Q: How does a nanobody grip a surface where greasy methionines and aromatic rings lie among charged side chains and exposed backbone? That is the problem posed by this site on the Apea-like HEPN domain-containing protein from Vibrio.

The target sequence, possibly a single domain, is: MKLYLTCMECFSGDHWSYPAELQDSGLYTLECRHGHKTNISLQNHRYEVLFELGLNAILDGYYREAISSFTSSLERFYEHAINVICIGHDISVEQRDEVWKMVSAQSERQYGAFSYLYLFGCKDIPPKLPRSKIELRNNVVHKGKIATKAQAIAYGEAVMGVVLPVLARLEQQYSDAIQTLVWEHLANIREASDKVSRPVTMNVGSILSNMENSLTLEEKIGSIQKTRKHYQWVESNFA

The starting nanobody is: QVQLQESGGGLVQAGGSLRLSCAASGNIWFNDPRGWYRQAPGKEREFVAAINLLDDVEYADSVKGRFTISRDNAKNTVYLQMNSLKPEDTAVYYCASMFPRYWGQGTQVTVSS

Co-folded model of the target and the binder:
């Protein structure tokens, strides 16, 4: 999966995009052809990036890998939702991180912690990953099952069926906490940046972020393919 | 889809002030209008000012100390306060979201001598 970076000062130019490999830090440095230096902090949370990585894996024909990335996305989403609710109730980052270590080793513990916080905070029962999808995930992750494309797509859609309704409810009740968590996320990334380069924040347009105008998973895969073809043309003509 | 709407342009005498607004439709997460650009007749569009989600601000050298960018998250709006305006500030001012790239339609600022 590649990101396509753009210079803030050259932004009005249509053809100047700089491919970058996905970084674990979420921090990107760019020196454009005109010598402008930019530090780019990725706004997308880990759960969004991992889901996009799963979509890219489906496009590349790596269906087992897609299911693994979607699974990691869901686990990071439980962590995200826990943090949103905790911030909404004035729990410090230090306390959240300490308690998260108690549950983070097992998916069942993560879901259990999330479920009770959602019940407390939203007074509702959260949607659940269907039992058949849990079985598929377990077979892929623990027993080496080679999944089909259809199975990877159906699994990704099941993950969306959990994430999107939860995110919509959190946006209704915890919008200020969601904003705070975005600020914490970006502030942590910026700590590693130099102070000479121009700071920019970037959003790559995650399907998990577009809840009101959501594409289907297959429509998003088609969109990713069009974007790749566009930038392959740019790279070939401006290398 | 994001839509950006500029307002607040007009005619002003040199030394005057204007405040531009850029209202954005949609969720602020996908729709941070992070910058202002301007295009004078016969010139290329140039960077003016930018603000990120952490309230870091950047200015072109030509406007530093005269222009101030700010935002109001509750209104999903970014502002450009332009003070001590000069005839060379005359341009169409565009609001932009950088990632993904969206442009407003522009608002004319004319500074008379």
């Amino acid at each position: 999966m590649k990101l396509y970076l753009t210079c803030m000062e050259c932004f009005s130019g249509d053809h100047w995009s700089y491919p970058a490999e996905l970084q674990d830090s979420g921090l990107y440095t760019l020196e454009c052809r005109h010598g402008h230096k930019t530090n780019i902090s990725l706004q997308n949370h880990r759960y969004e990036v991992l889901f996009e990585l799963g979509l890219n894996a489906i496009l590349d024909g790596y269906y087992r890998e897609a299911i693994s990335s979607f699974t990691s996305s869901l686990e990071r989403f439980y962590e995200h939702a826990i943090n949103v609710i905790c911030i909404g109730h004035d729990i410090s980052v230090e306390q959240r991180d300490e308690v998260w270590k108690m549950v983070s080793a097992q998916s069942e513990r993560q879901y259990g912690a999330f479920s009770y916080l959602y019940l407390f905070g939203c007074k509702d029962i959260p949607p659940k990953l269907p039992r058949s999808k849990i079985e598929l995930r377990n077979n892929v992750v623990h027993k080496g099952k080679i999944a089909t494309k259809a199975q990877a797509i159906a699994y990704g859609e099941a993950v969306m069926g959990v994430v999107l309704p939860v995110l919509a409810r959190l946006e209704q009740q915890y919008s200020d906490a969601i904003q705070t968590l975005v600020w914490e996320h970006l502030a942590n990334i910026r700590e590693a940046s130099d102070k000479v380069s121009r700071p920019v924040t970037m959003n790559v347009g995650s399907i998990l972020s577009n809840m009101e105008n959501s594409l289907t998973l297959e429509e998003k895969i088609g969109s990713i393919q069009k974007t790749r073809k566009h930038y392959q043309w740019v790279e070939s003509n401006f290398a | 889809q994001v839509q950006l709407q500029e307002s607040g342009g007009g005619l002003v005498q040199a030394g005057g002030s204007l405040r531009l607004s850029c209202a954005a439709s949609g969720n602020i997460w996908f729709n941070d209008p992070r910058g202002w650009y301007r295009q004078a007749p016969g010139k290329e569009r140039e960077f003016v000012a930018a603000i990120n989600l952490l309230d870091d601000v950047e200015y072109a050298d030509s406007v530093k100390g005269r222009f101030t960018i700010s935002r109001d998250n509750a209104k999903n709006t970014v502002y450009l306060q332009m003070n001590s305006l000069k005839p060379e500030d005359t341009a169409v001012y565009y609001c932009a979201s950088m990632f993904p790239r969206y442009w407003g339609q522009g608002t004319q600022v004319t500074v008379s001598s």

A: It has to cover the nonpolar patches while giving polar groups suitable partners. Structures and outcomes here are all computed, with no lab measurement. Numbering is sequential along each chain, not by antibody convention. Each trial is compared with the parent sequence, the best design so far.

Q: Binder Ile28 in CDR1 has no steady contact. Leu53 in CDR2 touches target Gln43 and Leu186 and hydrogen-bonds to Trp183, while Arg101 in CDR3 packs and hydrogen-bonds at target Phe11. Any binding benefit from I28N+L53V+R101L?

A: Yes, a predicted benefit, and all are kept. Asn28 stays free, Val53 only grazes the target, and Leu101 still covers Phe11. The nanobody shifts, gaining hydrogen bonds to target Gln43 and Asn203 but leaving Ser12. That repositioning may matter more than any single change.

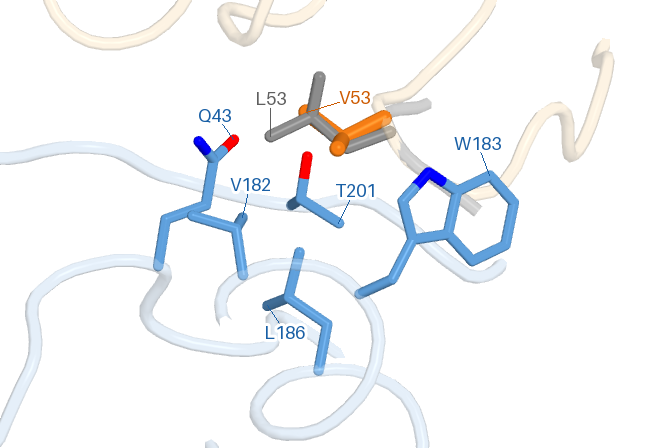
L53V near target Gln43, Trp183 and Leu186, with the old side chain gray, the new one orange and target residues blue. Throughout, dashed lines are the polar contacts of just the one model drawn; some don't hold up in repeat predictions, and the text doesn't count them.

Q: Binder Asn31 bonds through its backbone to target Gln43, Pro33 rests on Thr201, and Phe99 lies against Thr6 and Met202. How does N31R+P33L+F99D rate for binding?

A: Very harmful, most likely. No reliable pose is predicted. Putting a charge where a ring meets methionine could be costly, but the changes cannot be separated here.

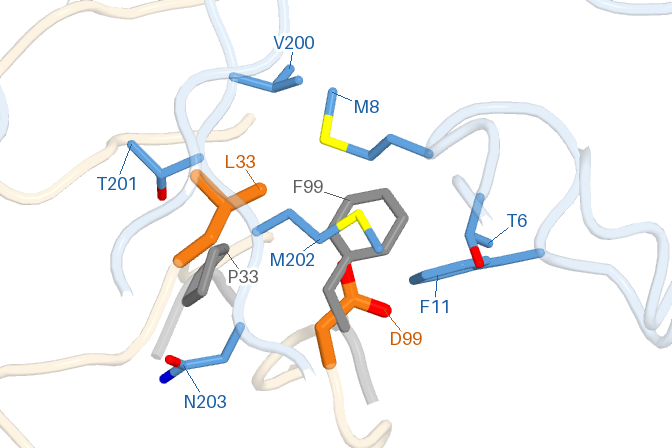
F99D and P33L near target Thr6, Thr201 and Met202.

Q: Binder Pro100, in CDR3, touches target Met211. Does P100F leave the target bound more firmly than the parent sequence does?

A: No, far less firmly by prediction, with no trustworthy pose. As currently arranged, the loop may need proline's rigidity or lack room for a ring.

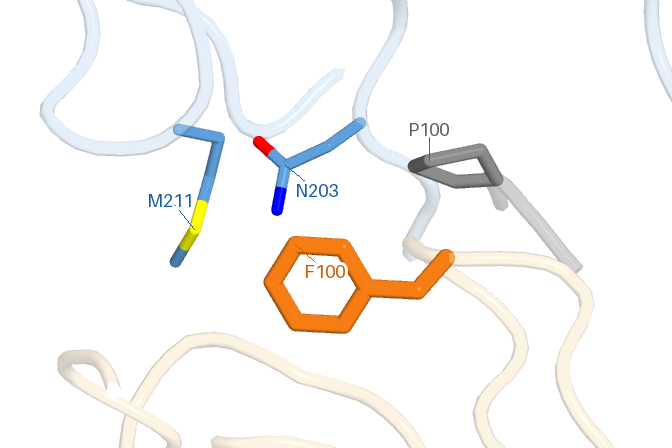
P100F near target Asn203 and Met211.

Q: Does F99V, replacing the binder ring against target Thr6 and Met202, improve recognition?

A: No, predicted recognition worsens sharply, and the placement becomes uncertain. Valine is also hydrophobic, so this parent sequence seems to need phenylalanine's reach or shape.

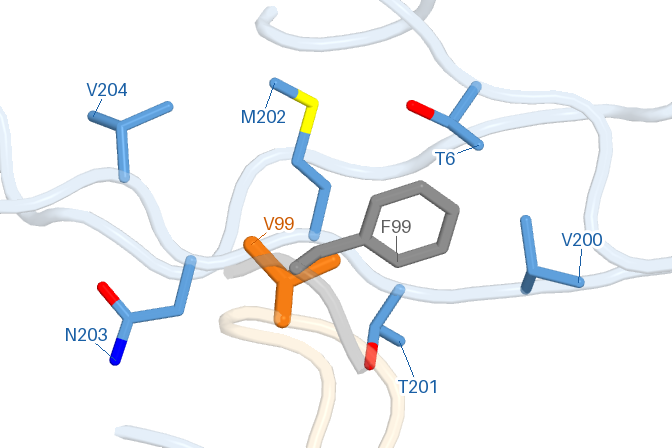
F99V near target Thr6 and Met202.

Q: Binder Asp56, in CDR2, forms a salt bridge with target Arg190 and touches Pro199. Does D56Y strengthen, weaken or preserve binding?

A: It weakens it greatly, by this estimate, leaving no dependable pose. Tyrosine is bulky and neutral, so it probably cannot replace a carboxylate facing arginine.

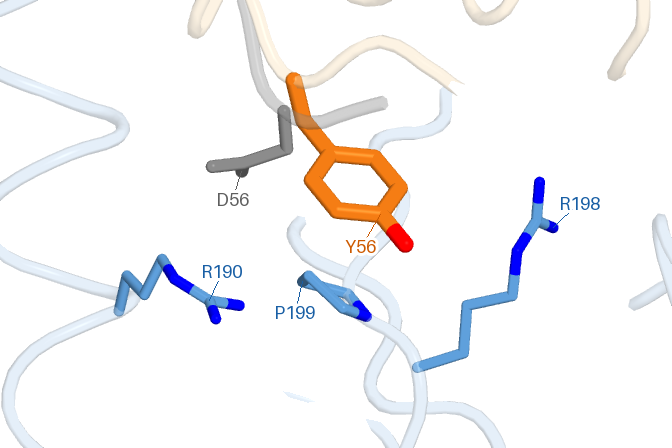
D56Y near target Arg190, Arg198 and Pro199.

Q: Binder Leu101 sits against target Phe11. Any binding benefit from L101I?

A: No benefit and no harm are predicted, so leucine stays. Isoleucine covers the same ring, suggesting that branching matters little here. Elsewhere, a hydrogen bond to target Pro199 appears and one to Asn203 goes.

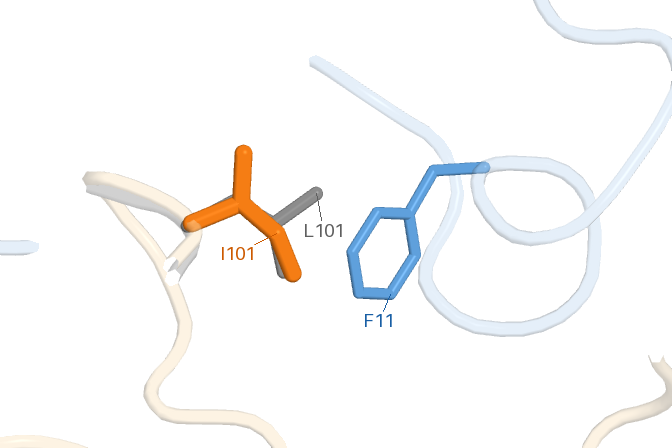
L101I beside target Phe11.

Q: Binder Asn31, Pro33 and Leu101 still meet target Gln43, Thr201 and Phe11, respectively. How would you rate N31R+P33L+L101Q?

A: Beneficial, most likely, and this becomes the parent sequence. Arg31 keeps the backbone bond, Leu33 reaches target Val200, and Gln101 still lies on Phe11. Leucine against valine is a plausible gain, though it is not isolated. The result also points to F99D as the likely problem in the earlier combination.

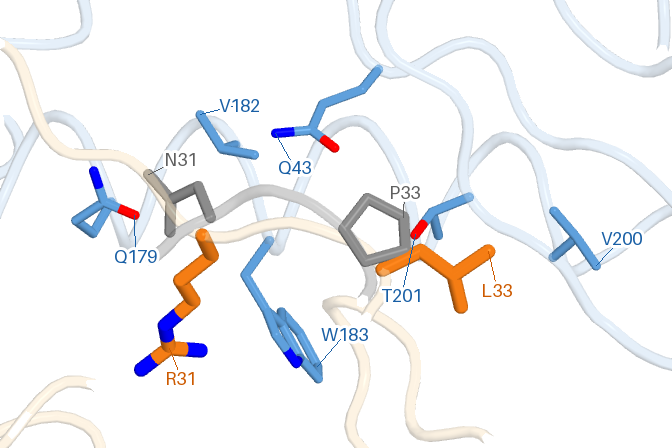
N31R and P33L near target Gln43, Val200 and Thr201.

Q: Binder Phe30 grazes target Gln179, and Ala96 grazes Phe11. Asn52 touches Thr201 and hydrogen-bonds to Pro199's backbone. Is the target held more firmly with F30T+N52Q+A96Y?

A: No, much less firmly in the prediction, which finds no convincing pose. A longer side chain at 52 or a ring at 96 might crowd the interface, but any of the changes could be responsible.

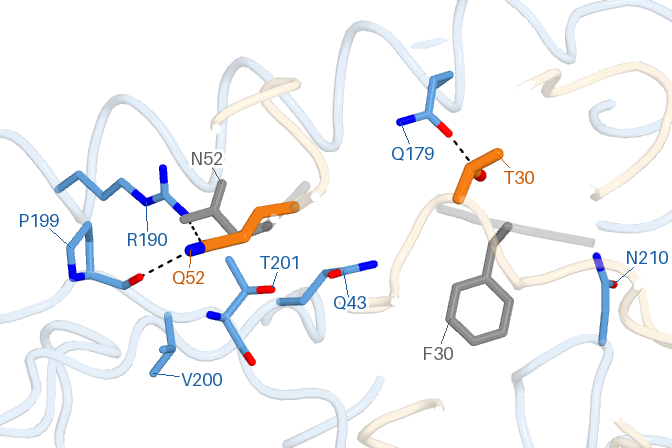
N52Q and F30T near target Gln179, Pro199 and Thr201.

Q: Binder Val53 touches target Leu186 and Thr201, bonding through its backbone to the latter. Leu54 nestles among Trp183, Leu186, Ala187 and Arg190, and Tyr102 brushes Met211. Does V53L+L54I+Y102W improve recognition?

A: No, computed recognition is far worse. Leu53 trades Thr201 for Gln43, Ile54 loses Ala187, and Trp102 finds no steady partner. Binder Asn52 also loses its bond to target Pro199. CDR2 may need an exact fit, which hydrophobicity alone cannot supply.

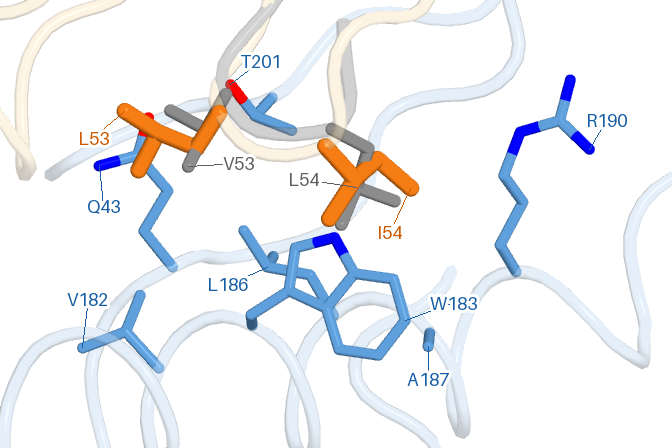
V53L and L54I near target Trp183, Leu186 and Thr201.

Q: Binder Asn52 bonds to target Pro199's backbone. Glu58 touches Met8 and Pro199 and pairs with Arg198, while Met98 covers Met8 and Phe11. What is your estimate for N52D+E58Y+M98I?

A: Binding strengthens, by this estimate, and all are carried forward. Asp52 lies against Thr201, and Ile98 keeps methionine's partners. Tyr58 gives up the salt bridge but adds Val200 and takes over the hydrogen bond to Pro199. A ring with a hydroxyl plausibly suits this mix of nonpolar surface and backbone, though credit belongs to the set.

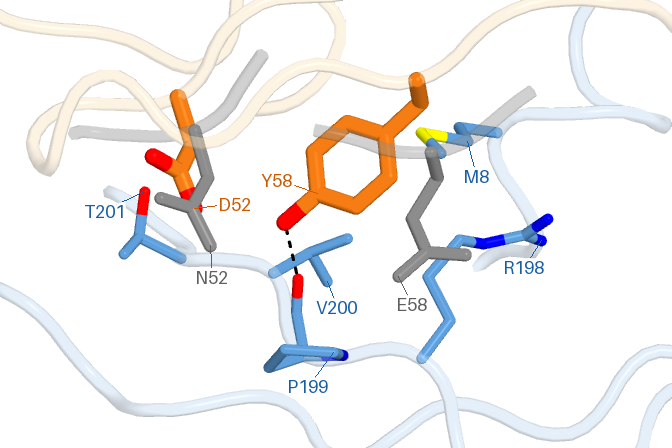
E58Y and N52D near target Met8, Pro199, Val200 and Thr201.

Q: Binder Leu33 now contacts target Met8 and Val200. Any binding benefit from L33F?

A: None. It is a large predicted liability. Phe33 keeps both partners and adds Thr201, but binder Asn27 loses target Asn210 and Trp29 loses Glu171. The bulkier ring may push CDR1 out of place.

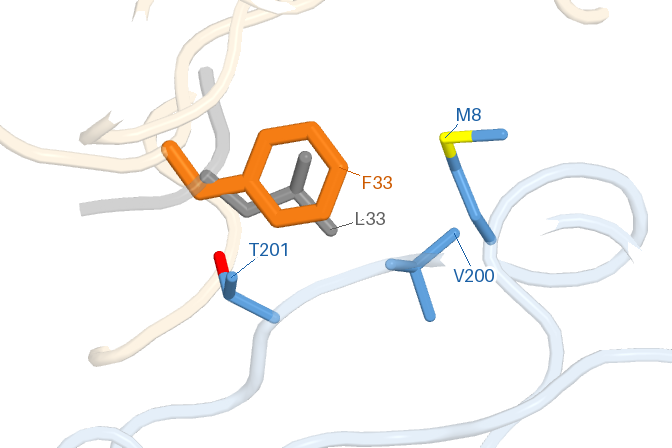
L33F near target Met8, Val200 and Thr201.

Q: Binder Phe30 now leans on target Met211. How does F30S rate?

A: Harmful, most likely. Ser30 makes no lasting contact, and backbone bonds to target Asn203 and Thr201 disappear elsewhere. The ring may both cover methionine and brace the loops.

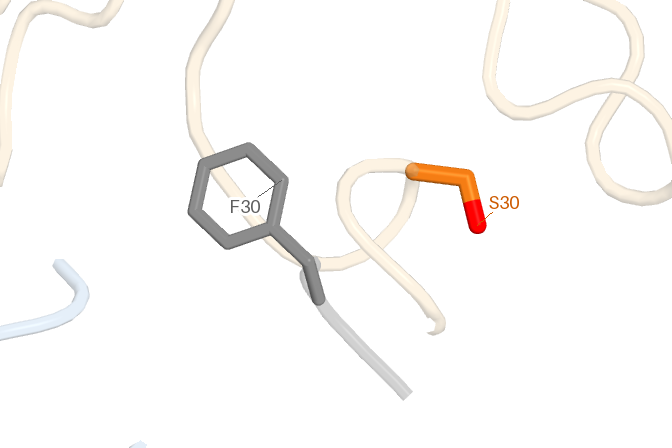
F30S, with the old binder laid onto the new pose and no target residue close enough to draw.

Q: Binder Leu54 lies among target Trp183, Leu186, Arg190 and Thr201. Does L54K give a firmer hold?

A: No, the predicted hold is far weaker, with no settled pose. Lysine would bring positive charge into a largely greasy patch beside an arginine, which is probably unfavorable on both grounds.

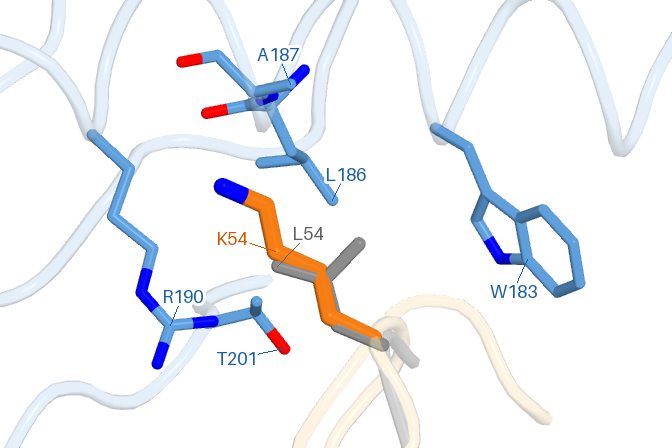
L54K laid onto the earlier design's pose, near target Trp183, Leu186 and Arg190.

Q: Binder Arg31 pairs with target Glu171 and hydrogen-bonds to Gln43, Gln179 and Asn203. Ser97 skims Phe11, and Tyr102 touches Met211. Does R31K+S97K+Y102R improve recognition?

A: No, modelled recognition worsens greatly. Lys31 retains only the backbone bond to Gln43, Lys97 just reaches Asn203, and Arg102 has no stable contact. Binder Val2 and Asn27 also lose their hold on target Met211 and Asn210. Added charge in CDR3 may disturb that edge, but no change is tested alone.

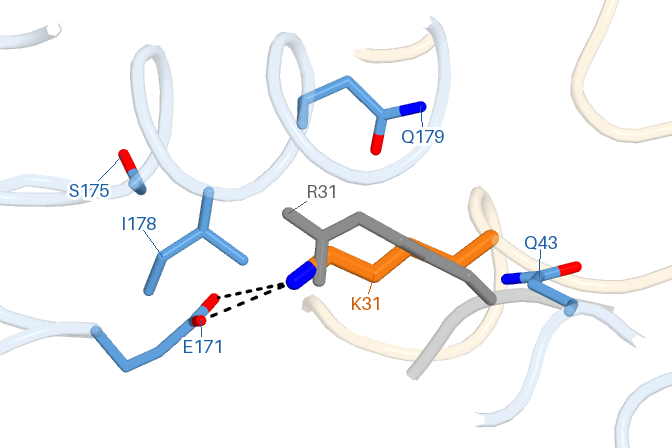
R31K near target Gln43, Glu171 and Gln179.

Q: Binder Pro100 now touches target Asn203 and Met211. Does P100F strengthen, weaken or preserve binding in this parent sequence?

A: It strengthens it, by this estimate, and is kept. Phe100 rests on Met211, a good partner for an aromatic ring, and binder Asn28 replaces Asn27 at target Asn210. The same change was very damaging earlier, so the intervening changes have presumably made room for it.

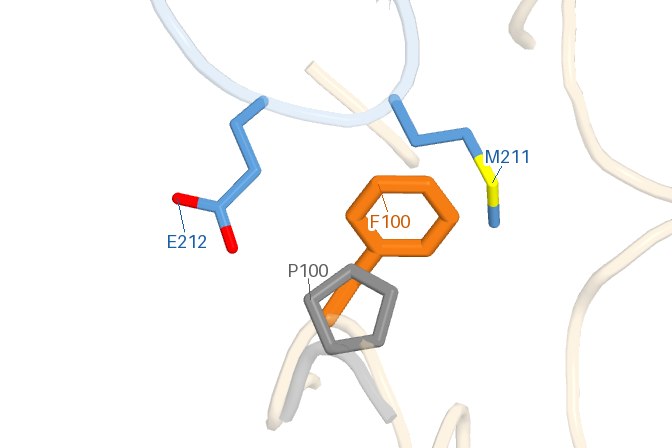
P100F near target Met211 and Glu212, with the old binder laid onto the new pose.

Q: Binder Phe99 now lies along target Asn203, Val204, Gly205, Met211 and Glu212. Any binding benefit from F99D?

A: Yes, a predicted benefit, and it joins the parent sequence. Asp99 touches Met202 and hydrogen-bonds to Asn203's backbone, while binder Arg31 gains contacts with target Ser175, Ile178 and Gln179. Phe99 had already left its earlier seat by Thr6. With Phe100 alongside, its ring may be dispensable, letting a short polar side chain engage the backbone.

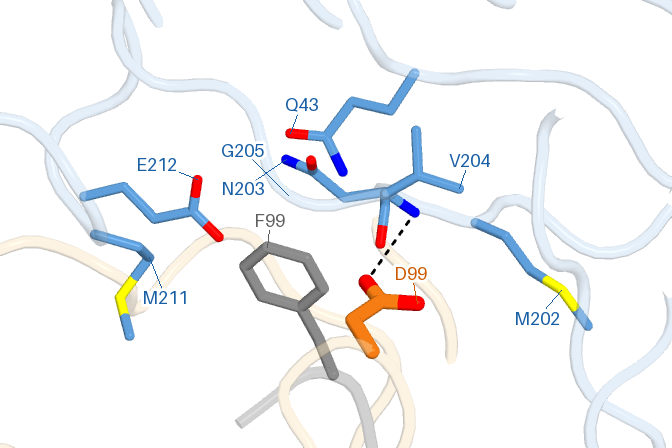
F99D near target Met202, Asn203 and Met211.

Q: Binder Arg31 bonds through its backbone to target Gln43, pairs with Glu171, and engages Ser175, Ile178 and Gln179. How would you rate R31Y?

A: Neutral, most likely, so arginine stays. Tyr31 keeps the Gln43 bond and lies against Gln179, while binder Trp29 gains a backbone bond to target Asn210. Either these offset the lost polar contacts, or those contacts contribute little.

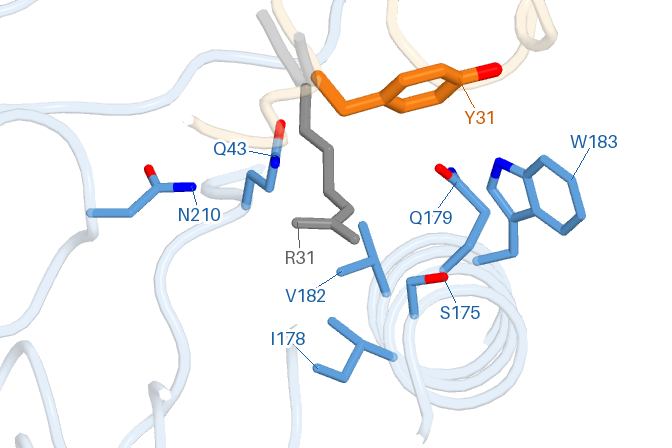
R31Y near target Gln43, Ser175, Ile178 and Gln179.

Q: Which design comes out best overall?

A: The one carrying I28N+N31R+P33L+N52D+L53V+E58Y+M98I+F99D+P100F+R101Q. It is predicted to bind far better than the start, with a confidently modelled interface.

Its sequence is: QVQLQESGGGLVQAGGSLRLSCAASGNNWFRDLRGWYRQAPGKEREFVAAIDVLDDVYYADSVKGRFTISRDNAKNTVYLQMNSLKPEDTAVYYCASIDFQYWGQGTQVTVSS

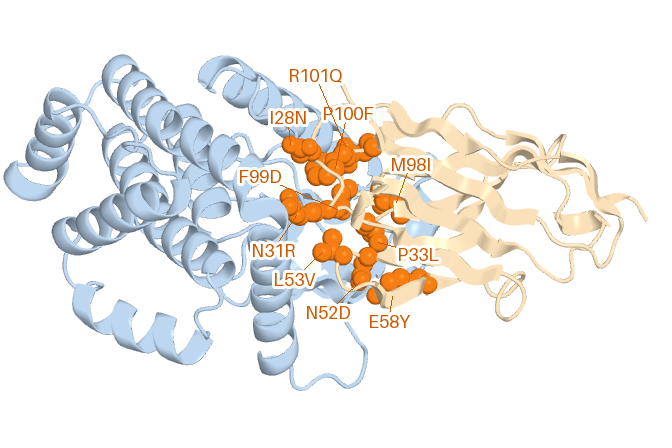
The final complex, with the target pale blue, the binder pale orange and side chains that differ from the start as orange spheres.

Q: What does this target want from a binder?

A: The predictions favor fitted nonpolar contacts bordered by polar ones. Binder Leu33 and Tyr58 cover target Met8 and Val200, while Val53 and Leu54 meet the helix bearing Trp183 and Leu186. Framework Tyr37, Phe47 and Trp103, never varied, join Ile98 around target Met8 and Phe11.

They also favor an acid at binder position 56 facing target Arg190 and Arg198, and short Asp52 and Asp99 bonding to the backbone of Thr201 and Asn203. Phenylalanine is preferred at 30, and at 100 against target Met211. Positions 31 and 101 tolerate some variety.

They argue against a ring at 33 or 56, lysine at 54 and serine at 30. The preferences at 99 and 100 depend on context: Phe100 helps only after other changes are in place, and removing the ring at 99 is favored only once Phe100 is present.